Target, the chi subunit of DNA polymerase III from Pseudomonadota: MDVKFYYNAPDRLRAACAITAKAVAQGRKIVVFAPDHGAAQQYDMLLWAAQPLSFVPHVMATSPLVDRTPVVMAQALSNLPHDDVLINLADDLPTGYERFKLLVEIVSGDDTGRDAARQRWRFYKEHQHVVQAYDLAKDRARTPS

Starting minibinder, 63 residues: GKEEIVEKVAKELSPKVASRLRRLAKEGKIKEQYAKKLLAGYEQGLLSDEKVEQILRFIEAEQ

The predicted pose of the binder on its target:
């Protein structure tokens, strides 16, 4: 399976929203692993308000609308119909991630998030997943060539 | 147009929230594409009066 790390994110949740919106525009279905209720609530608001040009239908995993909604926010990965894209908003390994085709990790630029993410990076590499990394800080400082 | 779409959304809202939506739309802070997003959200059962008020307050605070 494929794992993508987006690191040096200035705002982890806004980066997650942008990645989600792009994936939905490509016709993909997304599970967002957000066991922290505060992060889930902020992600929800950012999808409605901070992605003004993108309609990103999304519900909690407890919603009766799960089967027809492209984005599902979940506190556990069991018993969900979506099996395509997983976005991890926790600092822990998202148990059950192996059934998805793509796992997205987003790492803020601070030390706390980086340390936890390095442990998950090592784990995915040791389990022979295809791991790619994208430095979001280079987008802010990058000179076009 | 935008005015028709905004009014469709406003009819689902309490007078206070509807007034805020109409004002922000008149000020150009709610574009036609965003009004369509709100309408689609209502049609799919994803929005409520309280949720729309939270969204509008967030938009107002960011601008």
């Amino acid at each position: 399976m494929d794992v993508k790390f987006y690191y040096n994110a200035p705002d982890r949740l806004r980066a997650a929203c942008a990645i989600t919106a792009k994936a939905v525009a490509q016709g993909r279905k997304i599970v967002v692993f957000a066991p922290d209720h505060g992060a889930a609530q902020q992600y929800d608001m950012l999808l409605w308000a901070a992605q003004p040009l993108s309609f990103v239908p999304h519900v909690m995993a407890t919603s009766p609308l799960v089967d027809r909604t492209p984005v599902v926010m979940a506190q556990a990965l069991s018993n969900l119909p979506h099996d395509d894209v997983l976005i991890n908003l926790a600092d822990d390994l998202p148990t059950g991630y192996e059934r998805f085709k793509l796992l997205v990790e987003i790492v803020s630029g601070d030390d706390t998030g980086r340390d936890a993410a390095r442990q998950r990076w090592r784990f995915y590499k040791e389990h022979q997943h295809v791991v790619q990394a994208y430095d979001l800080a280079k987008d802010r400082a990058r000179t076009p060539s | 147009g935008k005015e028709e779409i905004v009014e469709k959304v406003a009819k689902e809202l309490s007078p206070k929230v509807a007034s805020r939506l109409r004002r922000l739309a008149k000020e150009g802070k709610i574009k036609e594409q965003y009004a369509k997003k709100l309408l689609a959200g209502y049609e799919q059962g994803l929005l409520s009066d309280e949720k729309v008020e939270q969204i509008l307050r967030f938009i107002e605070a960011e601008q």

The site centres on a target helix carrying Asp44, Met45 and Trp48, and the following loop with Phe55. The binder meets it with helices 3 and 4 and the loop between them. All structures and binding effects here are computed and would need experiments to confirm them. Each step modifies the best design so far, called the reference.

What's the verdict on K37V/L47M/I55Y? Unfavourable, with much weaker predicted binding. In the reference, binder Lys37 on helix 3 hydrogen-bonds to the target backbone at Leu47, Trp48, Gln51 and Ser54, while binder Leu47 and Ile55 rest against target Trp48. A valine side chain cannot make those bonds, but the variant has no reliable pose, and no single substitution can be blamed.

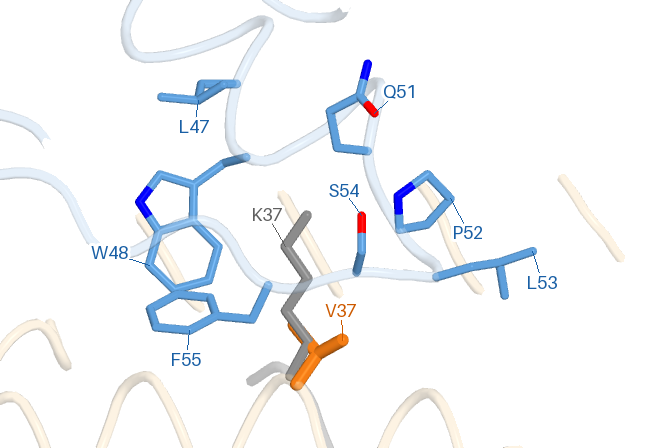
K37V near target Trp48, Gln51 and Ser54, with the old side chain gray, the new one orange and target residues blue. Throughout, dashed lines are the polar contacts of just the one model drawn; only those that persist from model to model count as bonds in the text.

Does L47V help or hurt? It hurts predicted binding. This binder loop position touches target Trp48 as either leucine or valine, so the contacts leave the loss unexplained. The shorter side chain may fit the ring less well.

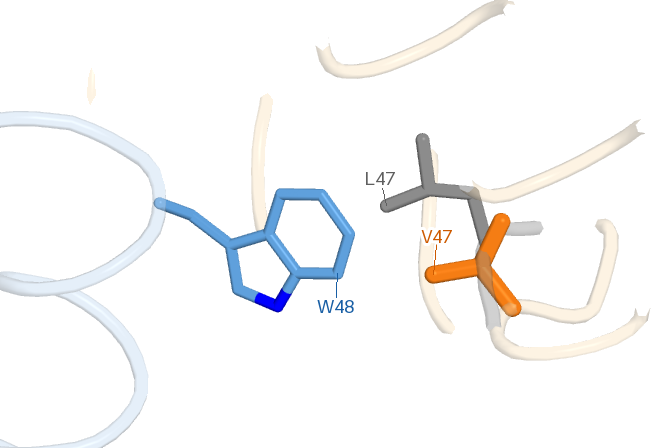
L47V beside target Trp48.

Does G45T/K51W/F58Y impair binding? Yes, severely in the model, and no dependable pose emerges. In the reference, the binder's loop Gly45 grazes target Leu65. On helix 4, its Lys51 forms a salt bridge with target Asp44, and its Phe58 lies against target Met45, Leu46 and Ala49. Crowding the loop, losing the charge or burying a hydroxyl could each contribute.

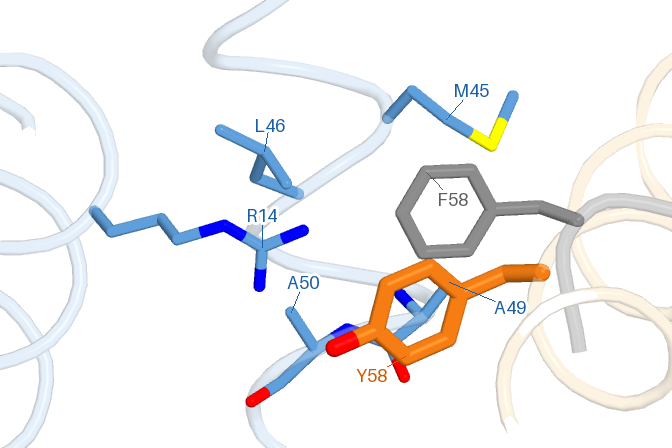
F58Y, overlaid on the reference pose, near target Met45, Leu46 and Ala49.

If the binder carried L47P/Q54A/I55L, would binding get stronger? No, it is predicted to weaken. Binder Leu47 and Ile55 both contact target Trp48 in the reference, and binder Gln54 skims target Met45. Proline may strain the loop, but the variant's placement is too uncertain to tell.

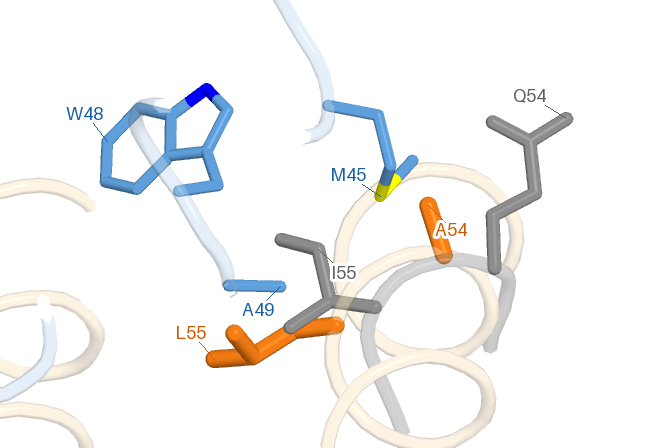
I55L and Q54A, overlaid on the reference pose, near target Met45, Trp48 and Ala49.

What happens to binding in the I55W variant? It is expected to go down. Binder Ile55 sits against target Met45 and Trp48, where tryptophan may be too bulky, though there is no trustworthy pose to confirm this.

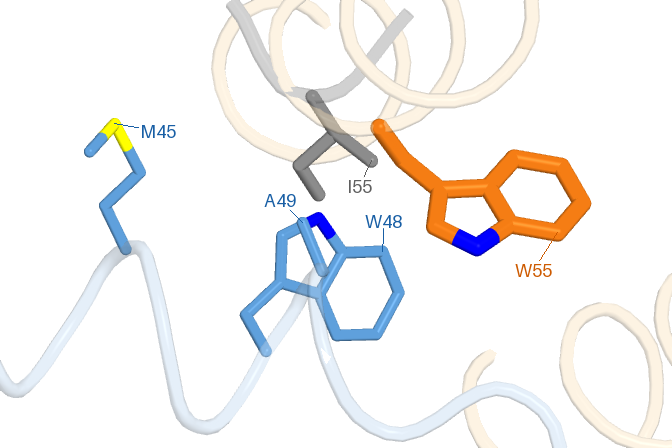
I55W with target Met45, Trp48 and Ala49.

Is Q33I likely to improve, impair or maintain binding? It roughly maintains predicted binding. On binder helix 3, Gln33 touches target Leu53 and hydrogen-bonds to its backbone, whereas isoleucine leans on target Pro52. The new nonpolar contact may offset the lost bond. The reference keeps glutamine.

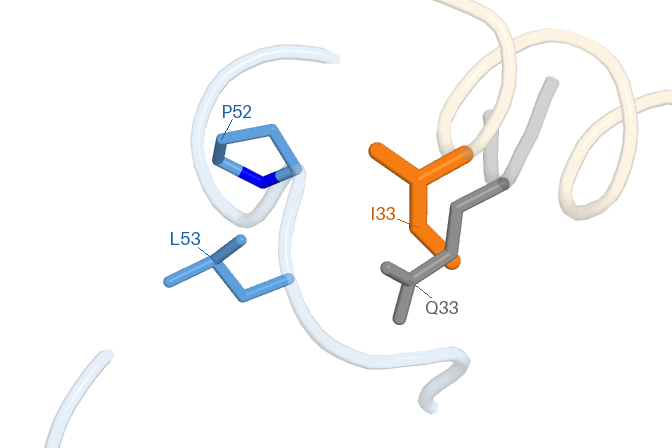
Q33I beside target Pro52 and Leu53.

What's the verdict on Y34W/A40Q/L46Y? Favourable: predicted binding improves, and all three substitutions enter the reference. In the binder loop, Leu46 touches target Trp48, Phe55 and Pro57. Tyrosine leaves Phe55 but reaches target Val59, Leu65 and Thr69, hydrogen-bonding to the last. On helix 3, binder position 34 trades its hold on target Trp48 for contact with Ala49, while position 40 stays against target Phe55. Tyrosine's reach is a plausible source of the gain, but this step does not isolate it.

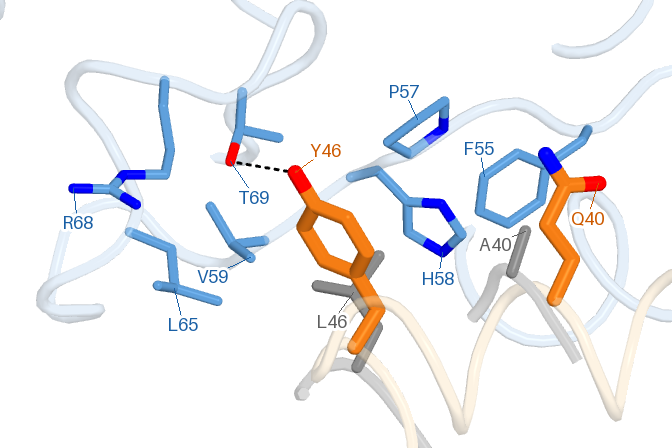
L46Y and A40Q with target Phe55, Pro57, Val59, Leu65 and Thr69.

Does K37E help or hurt? It helps in the model and is carried forward. The binder loses lysine's backbone bonds, but Glu37 lies against target Ser54 and Phe55 and hydrogen-bonds to the Phe55 backbone. Binder Lys29 and Lys31 also gain backbone bonds to target Gln51. An exposed backbone offers both donors and acceptors, which may be why either charge can find a partner.

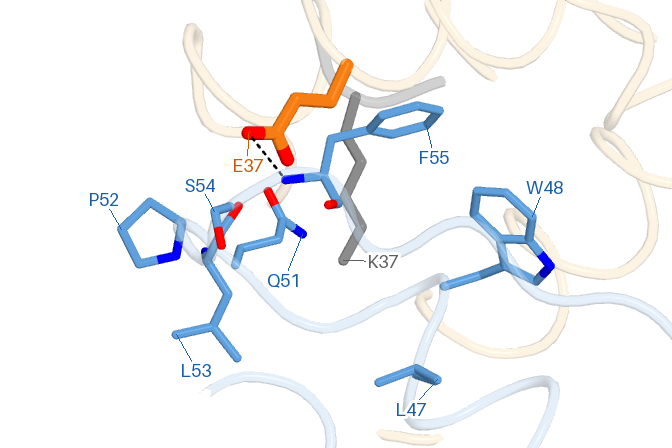
K37E with target Trp48, Gln51, Ser54 and Phe55.

Does E37R/Q40E/K51D impair binding? Yes, predicted binding falls sharply, with no reliable pose. Binder Glu37 and Gln40 both contact target Phe55 in the reference, and binder Lys51 pairs with target Asp44. Aspartate there would probably repel Asp44, although the other charge changes may matter too.

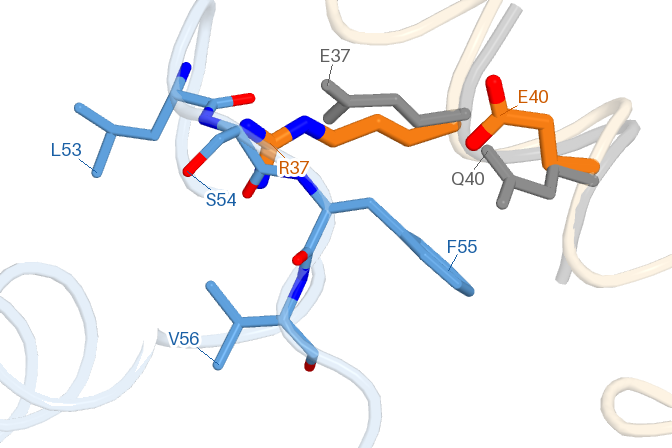
E37R and Q40E, overlaid on the reference pose, near target Leu53, Ser54 and Phe55.

If the binder carried W34H/E37K/Q40A, would binding get stronger? Yes, much stronger by prediction, and this becomes the reference. Binder Trp34, which in the outgoing reference bonds to the target backbone at Trp48, gives way to a histidine bonding at Ala49. Binder Lys37 replaces glutamate's bond with bonds to the backbone of target Leu47, Trp48, Ala50 and Leu53. Binder Ala40 still touches target Phe55, and binder Gln33 gains bonds to the backbone of target Pro52 and Leu53. Since glutamate outperforms lysine earlier, the preference at 37 may depend on its neighbours.

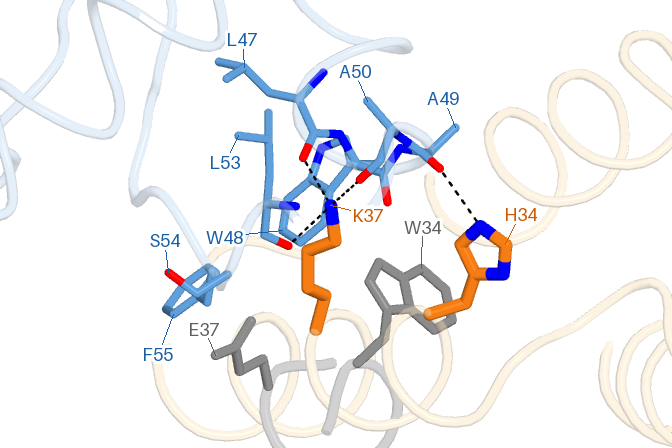
E37K and W34H with target Leu47, Trp48, Ala49, Ala50 and Leu53.

What happens to binding in the G41A/I55L/F58A variant? It drops steeply in the model, and the pose shifts. Binder Phe58 covers target Gln42, Met45, Leu46 and Ala49, a patch that alanine hardly reaches. Binder Leu55 keeps isoleucine's partners, and binder Ala41 meets target Trp48 more fully than glycine does. Losing the ring is the likeliest cause, though it is not tested alone.

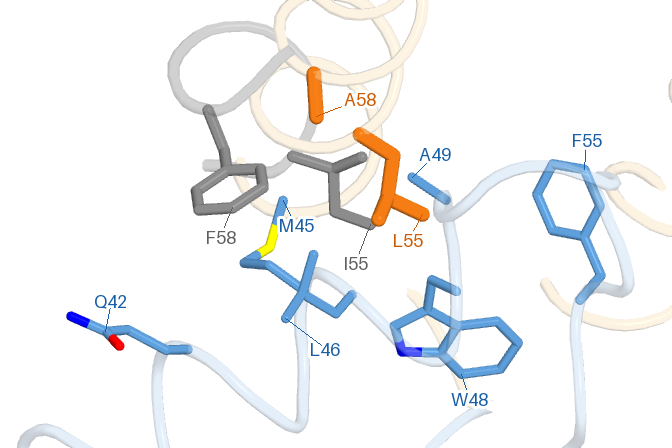
I55L and F58A with target Gln42, Met45, Leu46, Trp48 and Ala49.

Would you expect Y46H to improve, impair or maintain binding? It greatly impairs predicted binding. Binder Tyr46 fits among target Phe55, Pro57, Val59, Leu65 and Thr69, whereas histidine only brushes this surface. The hydrogen bond to Thr69 disappears, as does binder Gln44's backbone bond to target Arg68. The smaller, more polar ring apparently cannot fill the space.

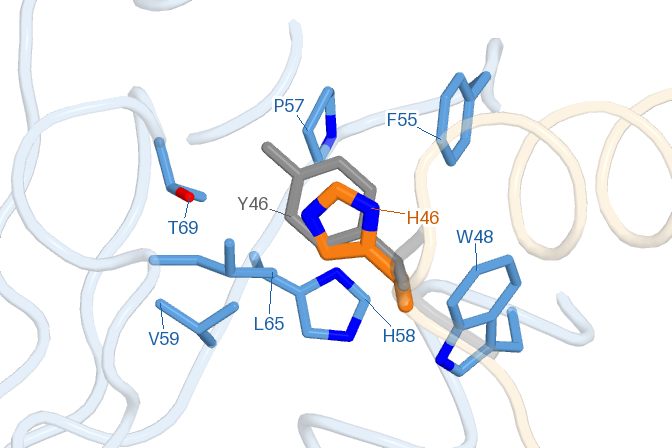
Y46H with target Pro57, Val59, Leu65 and Thr69.

What's the verdict on K37R/Y46A/E62M? Unfavourable, with far weaker computed binding. Binder Arg37 preserves lysine's backbone bonds, but binder Ala46 loses nearly all of tyrosine's contacts. On helix 4, replacing Glu62 swaps a salt bridge to target Arg14 for contact with target Ala49. The previous step points toward position 46, though the lost bridge may add to the cost.

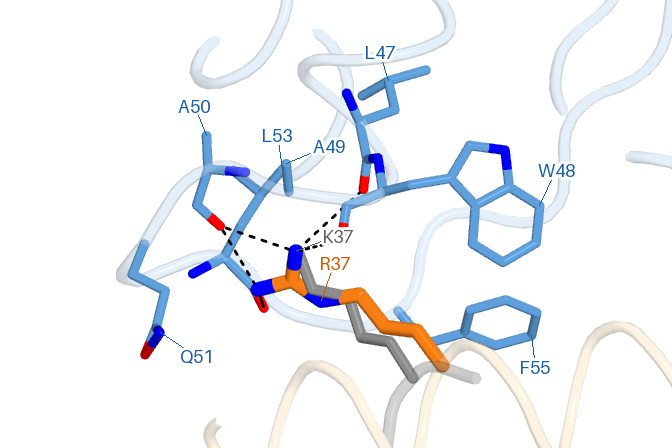
K37R with target Leu47, Trp48, Ala50 and Leu53.

Does H34N/K51R/I55L help or hurt? It hurts predicted binding badly. Binder Asn34 keeps the bond to target Ala49's backbone but lacks histidine's packing against Ala49 and Gln51, and binder Lys31 and Gln33 lose contacts with the target loop. Binder Arg51 and Leu55 retain their predecessors' partners. This suggests that the ring at 34 matters, without clearing the other substitutions.

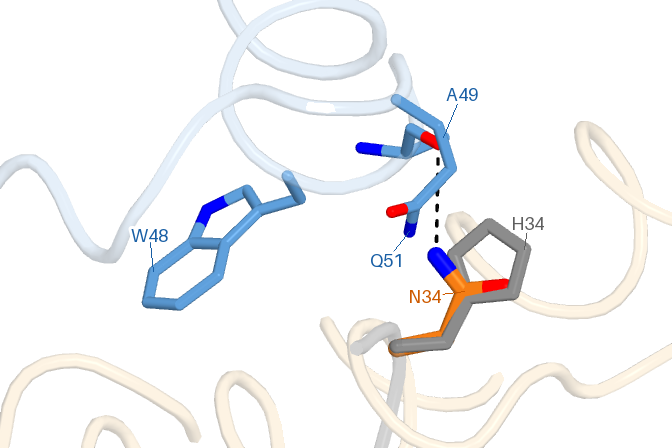
H34N with target Trp48, Ala49 and Gln51.

Does K51I impair binding? Yes, the predicted loss is large, and the binder cannot be placed with confidence. Isoleucine cannot replace binder Lys51's salt bridge to target Asp44. Because this substitution stands alone, it is the clearest evidence that a positive charge is useful here.

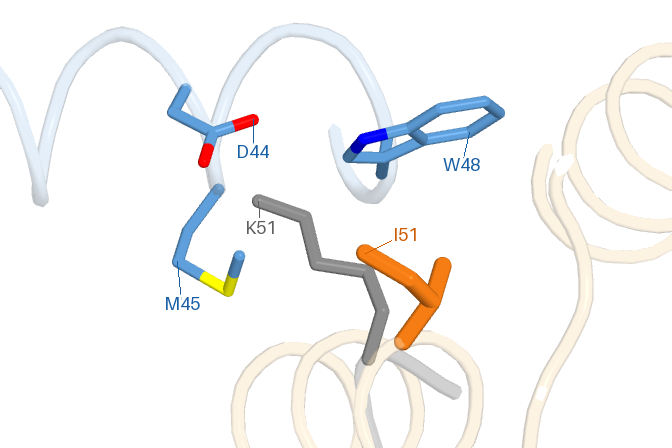
K51I, overlaid on the reference pose, near target Asp44, Met45 and Trp48.

If the binder carried Q44N, would binding get stronger? No, it is expected to stay about the same, and the reference is unchanged. At the end of binder helix 3, either amide residue touches target Phe55 and makes a backbone hydrogen bond to target Arg68, so the shorter side chain seems to cost little.

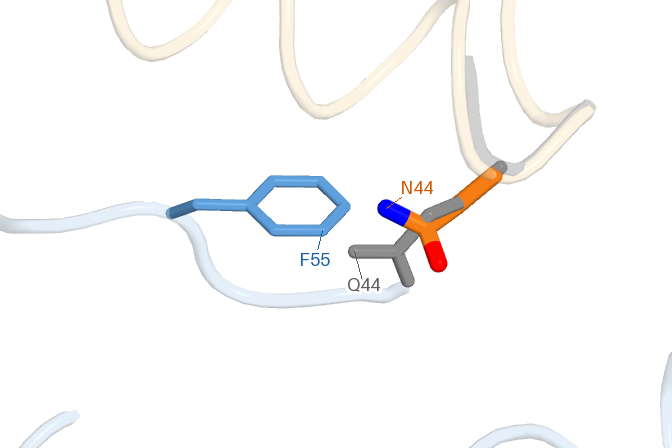
Q44N beside target Phe55.

The best design overall comes from the W34H/E37K/Q40A step. It differs from the start only by Y34H/L46Y, has a confidently modelled interface and is predicted to bind much more strongly.

Final sequence: GKEEIVEKVAKELSPKVASRLRRLAKEGKIKEQHAKKLLAGYEQGYLSDEKVEQILRFIEAEQ

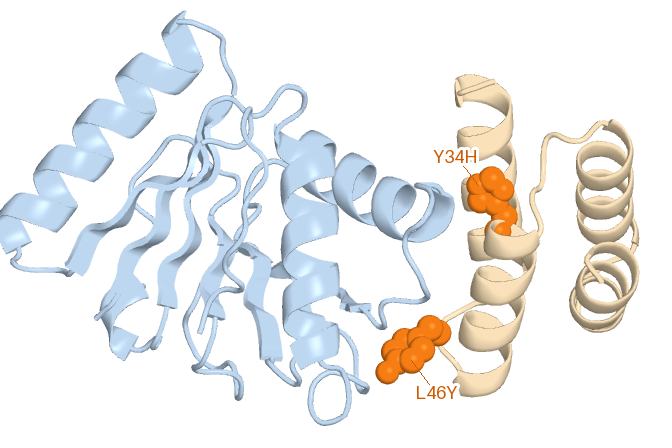
The final complex, with the target pale blue, the binder pale orange and the Y34H/L46Y side chains as orange spheres.

Against this target, the predictions favour a binder with tyrosine at 46, long enough to reach target Val59 and Leu65 and bond to Thr69. On helix 3, they favour His34 and Lys37 as partners for the target backbone, alongside a small Ala40, although that combination is supported only as a set. On helix 4, they favour hydrophobic Ile55 and Phe58 around target Met45, with positive Lys51 facing target Asp44. Binder Glu62 pairs with target Arg14, but its value is never isolated. The binder tolerates isoleucine at 33 and asparagine at 44 without predicted gain. The models argue against shrinking binder Tyr46 or Leu47, removing the charge at 51, putting tryptophan at 55 and, less directly, stripping the rings from 34 or 58.